# Side-chain swaps in a minibinder for a Nocardia SMI1/KNR4 family protein

The target was an SMI1/KNR4 family protein from Nocardia.

Target sequence: MSRESADARQDELFRLIWDAMVEAAPPDWLRLDLMYMSVGDATELTLWGAWHEPELRSLDVPEPVELALQELRSTMYKPGEGTWFAARFYLTAPRQEFVIFDFDNDPAFENPIDPSEWRRDIALYPRDPQFVQKWLRELLT

Starting binder: QEVKENLVMLLTGDTLYIFQQDKDDPKLYDLVDEVPLENAKLLEKKGMRLTYEVVDKDGNRYIAVAVLPFQ

The predicted pose of the binder on its target:
């Protein structure tokens, strides 16, 4: 795949994810917050919305979104530097889009994952030693 | 409500603020770092989409992607 084709695919993945967040939300949302964590085969994916009421509302995540996030994660791998463990998409009304990808912090899996998932993930997305944080090095040993 | 949030990032003005959810009170967020975008490395500008490499004070790496408001 050429550089230009890979860029176009990444644009498609972003659009798919942002559009799906909007489609999942009842009208008049003020902020939508999608959080995804992935290590090996372990994933957690949540979508929350805020309206003028003070409570946050949990929303169902459309099924194509996780596949798009998995593909996006693979496209963002840099040889020897790894890929991100967590992504958080912030959408502020009417359509201000902001996303952060976290490469180095221990992701906050609500459900503890088996250390073998970490080893599997590092085998798929290798890191040179200077890109392996102390907490991660300890998990891998 | 029980939203799991270890890190929350906020882009306001031209500064990225990094907060961490307080361990004792899930409604509180403690400021961890602030990174002016003028100090972040711009990797790509594609139309209205800006992609930055951000490194916090502890050396943790992030990619931040912001799209200008369509207004």
């Amino acid at each position: 795949m050429s550089r230009e084709s890979a860029d176009a695919r990444q644009d498609e993945l972003f659009r798919l994810i942002w559009d799906a967040m909007v489609e999942a939300a009842p009208p008049d949302w003020l902020r939508l917050d999608l959080m995804y964590m992935s290590v090996g085969d372990a994933t957690e994916l949540t979508l929350w919305g805020a309206w003028h009421e003070p409570e946050l509302r949990s929303l169902d995540v459309p099924e194509p979104v996780e596949l798009a996030l998995q593909e996006l994660r693979s496209t963002m791998y840099k040889p020897g530097e790894g890929t991100w463990f967590a992504a958080r998409f912030y959408l502020t009304a009417p359509r201000q889009e902001f996303v952060i990808f976290d490469f180095d912090n221990d992701p906050a899996f609500e459900n503890p994952i088996d250390p073998s998932e970490w080893r599997r993930d590092i085998a798929l997305y290798p890191r040179d030693p200077q890109f392996v944080q102390k907490w991660l090095r300890e998990l891998l040993t | 409500q029980e939203v799991k949030e270890n890190l929350v990032m906020l882009l306001t003005g031209d500064t990225l603020y990094i907060f961490q959810q307080d361990k004792d009170d899930p409604k509180l967020y403690d400021l961890v770092d602030e990174v002016p975008l003028e100090n972040a490395k711009l990797l790509e500008k594609k139309g209205m989409r800006l992609t930055y490499e951000v490194v916090d004070k502890d050396g943790n790496r992030y990619i931040a992607v912001a799209v200008l408001p369509f207004q």

All structures and binding effects here were computed, and would need experiments to confirm them.

## Round 1: L16R and E44F

Swapping binder residues L16R and E44F left predicted binding about level with the starting design, which remained the baseline. L16, on strand 2, had rested against target F98 and I100, while E44, on strand 4, lay near the like-charged target D7. Neither replacement held a contact, and the binder docked differently.

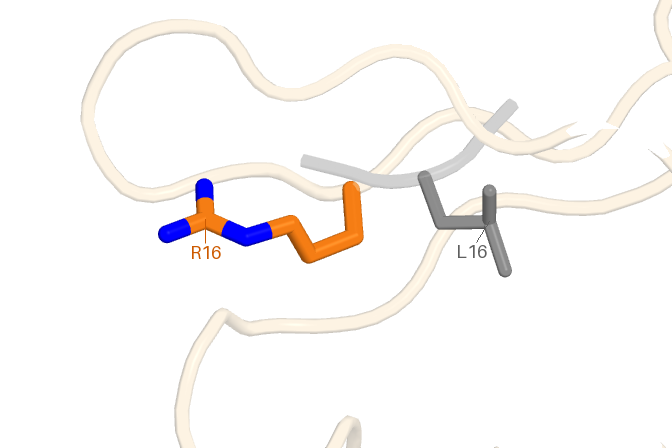
L16R with the old binder overlaid on the new pose, the old side chain gray and the new orange; target residues, blue in close-ups, are too distant to appear. Dashes in these pictures mark polar contacts in a single prediction; some don't hold up in repeat predictions, and the text doesn't count them.

## Round 2: E44K

E44K alone came out about even in the prediction and was not kept. The lysine removed the like-charge pairing but only grazed target D7 and Q10, while binder K46 settled against target D11.

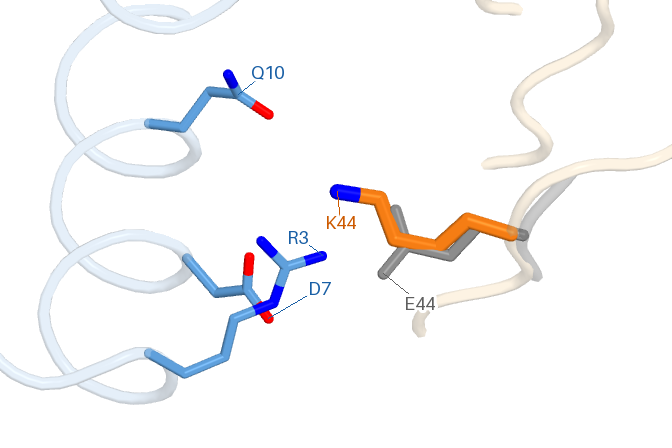
E44K with target R3, D7 and Q10.

## Round 3: K4S and R61K

With K4S and R61K, the binder was predicted to bind more weakly. Loop residue K4 had touched target E110. R61, on strand 6, had formed a salt bridge with target D104, hydrogen-bonded to the E81 and F103 backbones, and lain against F131. Both positions lost contact as the binder moved.

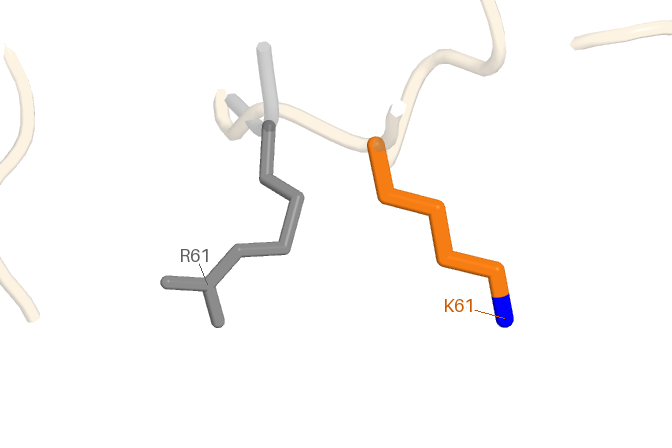
R61K, with the old binder overlaid on the new pose.

## Round 4: L16I and L43V

L16I and L43V made little difference to predicted binding, so the baseline stood. The branched isoleucine still reached target F98 but no longer I100. Position 43, on strand 4, made no lasting target contact with either side chain.

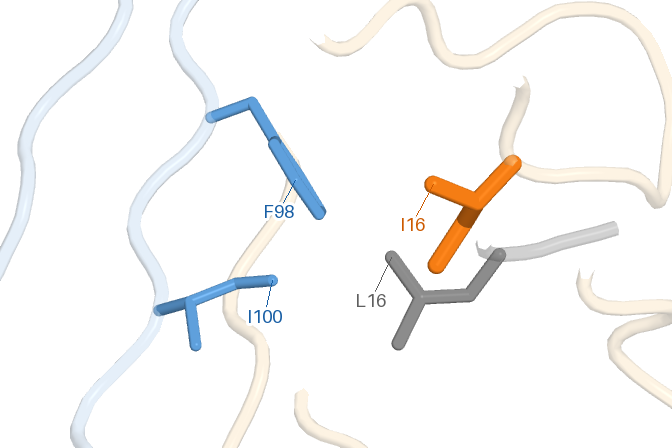
L16I with target F98 and I100.

## Round 5: A64T and F70G

A64T with F70G came out behind in the prediction. A64, on strand 6, had brushed target F98, V99 and I100; threonine lost even that in a new binding arrangement. Loop position 70, previously uninvolved, gained a backbone hydrogen bond to target Y90, apparently too little to compensate.

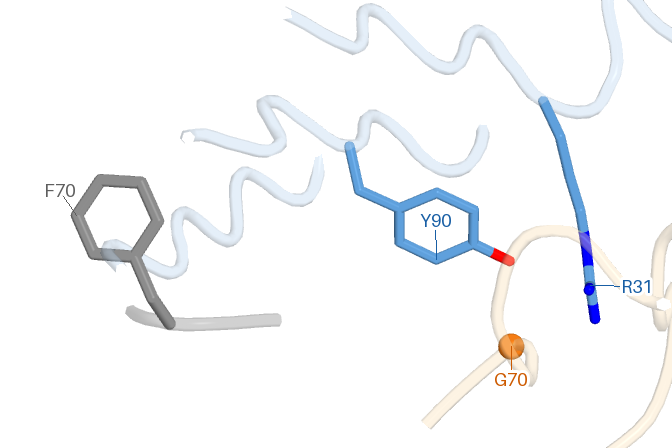
F70G with target R31 and Y90, the old binder overlaid on the new pose.

## Round 6: E5K

E5K was predicted to weaken binding. Although near the acidic target D33, this loop glutamate had formed a salt bridge with target R88. Lysine found no partner and the binder docked differently, suggesting that the bridge helped hold this version of the loop.

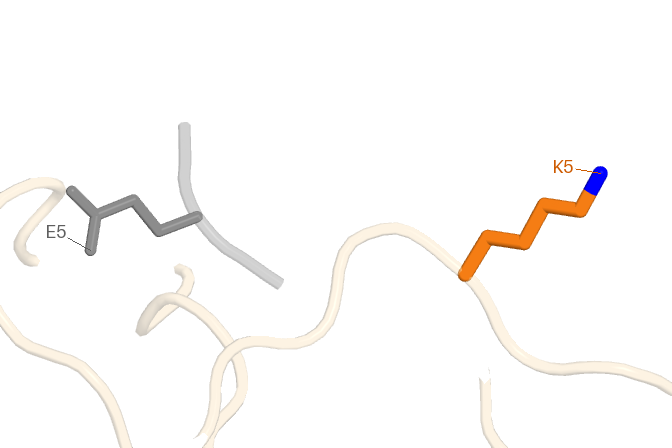
E5K, with the old binder overlaid on the new pose.

## Round 7: L16I and I63F

The pair L16I and I63F fell behind in the prediction. On strand 6, phenylalanine kept I63's contacts with target M76, F101 and F103 and added K78. However, position 16 disengaged and binder L7 left target N105, so the larger ring may have been accommodated at a cost elsewhere.

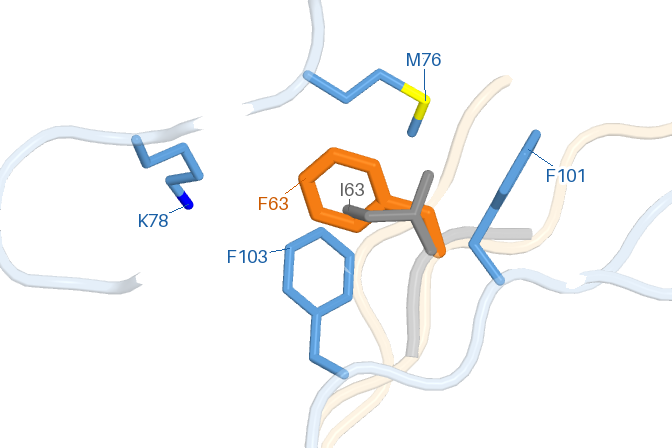
I63F with target M76, K78, F101 and F103.

## Round 8: Y62R and F70Y

Y62R and F70Y gave weaker predicted binding. On strand 6, arginine stayed against target I100 and D102, trading tyrosine's hydrogen bond to N105 for a salt bridge with D102. The binder slid, and its L7, M9 and L11 lost contacts. Position 70 remained uninvolved.

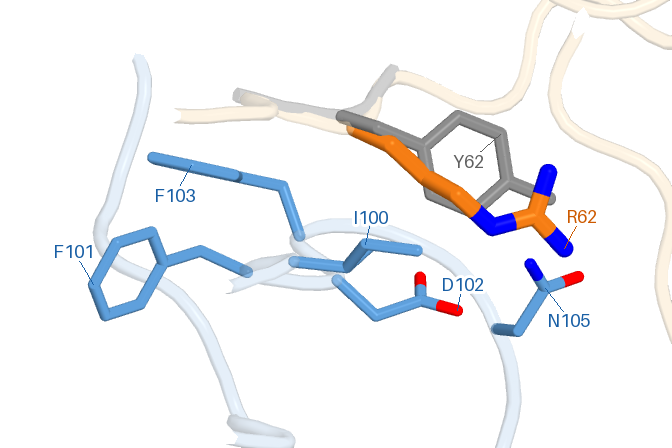
Y62R with target I100, D102 and N105.

## Round 9: L7P and R61K

Combining L7P with R61K put the design behind in the prediction. Loop residue L7 had touched target N105 and made a backbone hydrogen bond to R88. Neither new residue engaged the target in the altered pose. Lysine kept the charge at 61, but lacks arginine's broad hydrogen-bonding group.

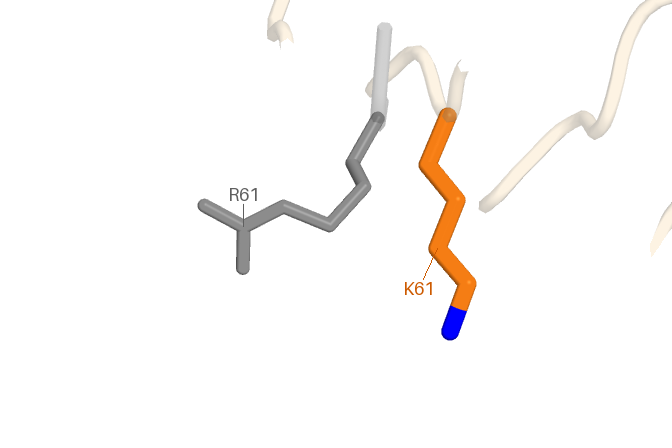
R61K, with the old binder overlaid on the new pose.

## Round 10: A64E and Q71R

A64E and Q71R were predicted to bind far more weakly. The binder adopted another arrangement, with E64 out of contact and the previously free terminal position 71 just reaching target R31. A charged group may be unwelcome beside the hydrophobic target stretch F98 to I100.

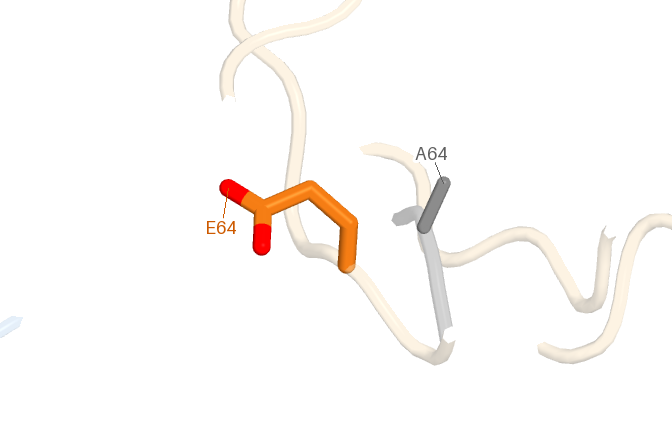
A64E, with the old binder overlaid on the new pose.

## Round 11: Y62V

Y62V alone came out far behind in the prediction. Valine still touched target I100 and D102 but could not hydrogen-bond to N105. The binder moved, and its L7, M9 and I63 lost contacts. Tyrosine's reach and hydroxyl therefore seemed to help seat the wider interface.

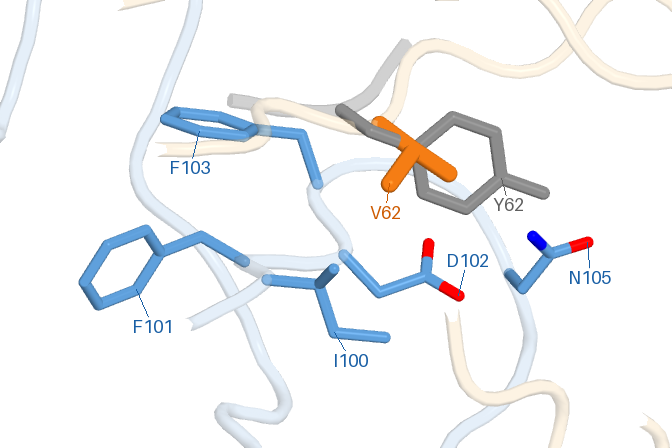
Y62V with target I100, D102 and N105.

## Round 12: E5K and L7P

Together, E5K and L7P were predicted to bind more tightly and became the baseline. Both positions let go of target R88: K5 lay against target D106, and P7 stayed against N105. Binder K4 gained backbone pairing with target D106 and contact with N105, while binder V3 reached target W135.

Since E5K alone had fallen behind, proline's restricted backbone may have reshaped the loop so that lysine suited it.

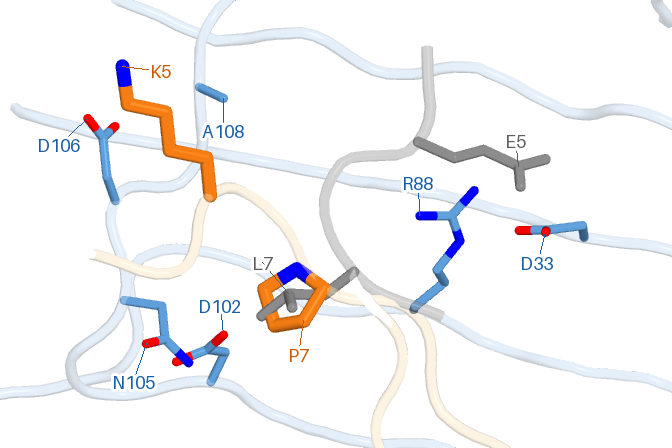
L7P and E5K with target D33, R88, N105 and D106.

## Round 13: R61L

R61L was predicted to bind far more weakly than the new baseline. Leucine can form neither a salt bridge nor side-chain hydrogen bonds. The whole network with target E81, F103, D104 and F131 disappeared and the binder docked differently, marking arginine as a likely anchor.

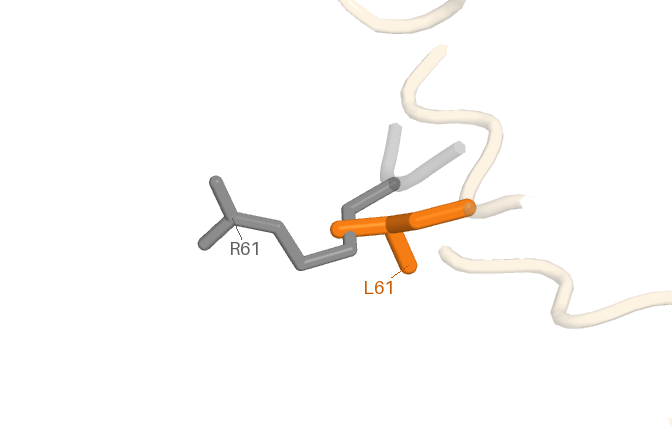
R61L, with the old binder overlaid on the new pose.

## Round 14: V67T

V67T came out ahead in the prediction and was carried forward. Threonine kept valine's backbone pairing with target E97 at the end of strand 6. The unchanged contacts did not explain the gain, though a hydroxyl on a similarly shaped side chain may suit this acidic neighbor.

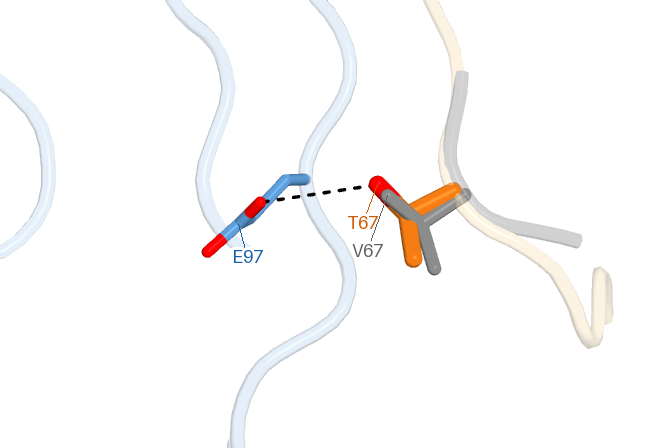
V67T with target E97.

## Round 15: K4Q and N60T

Predicted binding was far weaker with K4Q and N60T. N60, on strand 6, had hydrogen-bonded to target N105 and Q133; the shorter threonine only skimmed D102, D104 and N105. Binder positions 4 and 6 also lost their backbone pairing with target D106. Either swap could have been responsible.

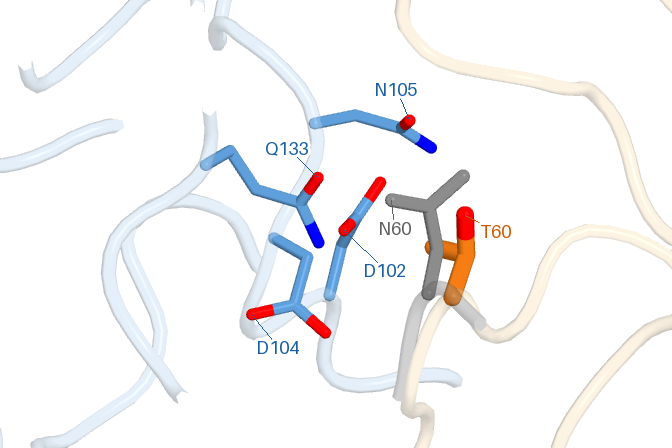
N60T with target D102, D104, N105 and Q133.

## Round 16: P7I and I63M

P7I with I63M finished far behind in the prediction. Position 7 left target N105, and position 63 lost target M76, F101 and F103. As the binder moved, its V3 and K4 also lost their holds. Both swaps introduced flexibility, which may have loosened the fit.

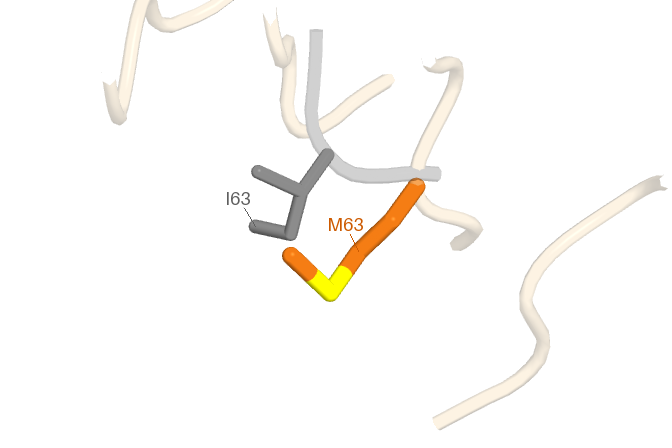
I63M, with the old binder overlaid on the new pose.

## Round 17: K4I and N6D

K4I and N6D were predicted to bind far more weakly. Both loop residues lost their backbone pairing with target D106, and binder P7 left target N105. Position 6 now only brushed target M35, R88 and A108. Losing a positive charge and adding a negative one may have disfavored this acidic target loop.

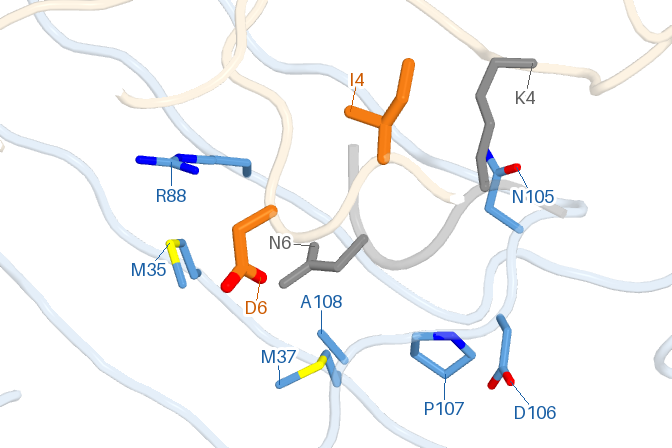
N6D and K4I with target M35, R88, N105 and D106.

## Round 18: L16I and E44K

L16I with E44K came out ahead in the prediction and became the baseline. K44 replaced the like-charge pairing with a salt bridge to target D7. I16 kept target F98 but gave up I100, which binder Y62 contacted. Neither swap had helped on the starting design, so the gain may have depended on their combination or the intervening changes.

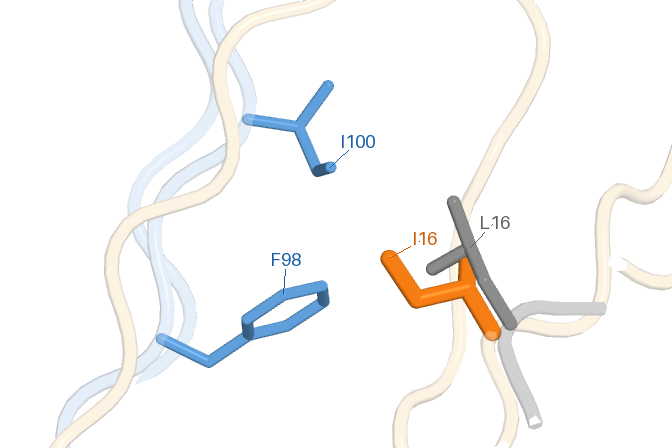
L16I with target F98 and I100.

## The final design

The best design carried E5K, L7P, L16I, E44K and V67T, and was predicted to bind far more tightly than the starting binder. Its interface was modelled with confidence, and included a side-chain hydrogen bond from binder T67 to target E97.

Final binder: QEVKKNPVMLLTGDTIYIFQQDKDDPKLYDLVDEVPLENAKLLKKKGMRLTYEVVDKDGNRYIAVATLPFQ

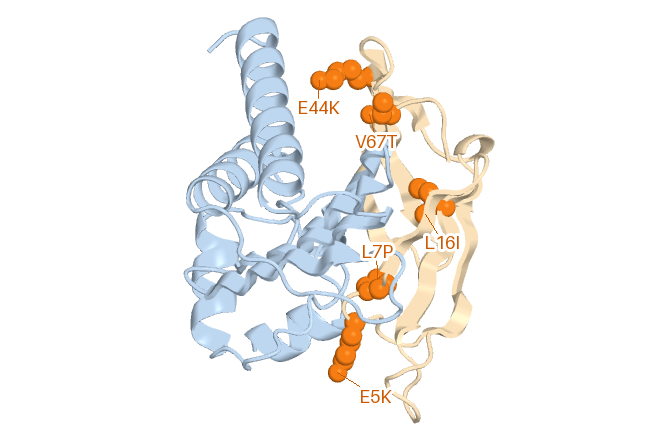
The final complex, with the target pale blue, the binder pale orange and the changed side chains as orange spheres.

## What this target wants

The predictions favored a binder strand paired through positions 61, 63, 65 and 67 with target F103, F101, V99 and E97. Single swaps gave the clearest support for arginine at binder position 61, tyrosine at 62 and threonine at 67. Paired swaps more tentatively favored asparagine at 60, a small alanine at 64 and isoleucine at 63, against target M76, F101 and F103.

In the binder's N-terminal loop, the predictions favored K5 together with P7, while K4 and N6 paired with the backbone of target D106. Hydrophobic binder residues M9, L11 and I16 covered target F98, and positive side chains at 44, 46 and 49 met target D7 and D11.

The changes to avoid, by these predictions, were replacing binder R61, shortening Y62 and reversing the charge at 5 without proline at 7. Designs with an acidic residue at 6 or 64 also fared poorly, though each carried a second swap. A new local contact was not enough when the rest of the interface slipped.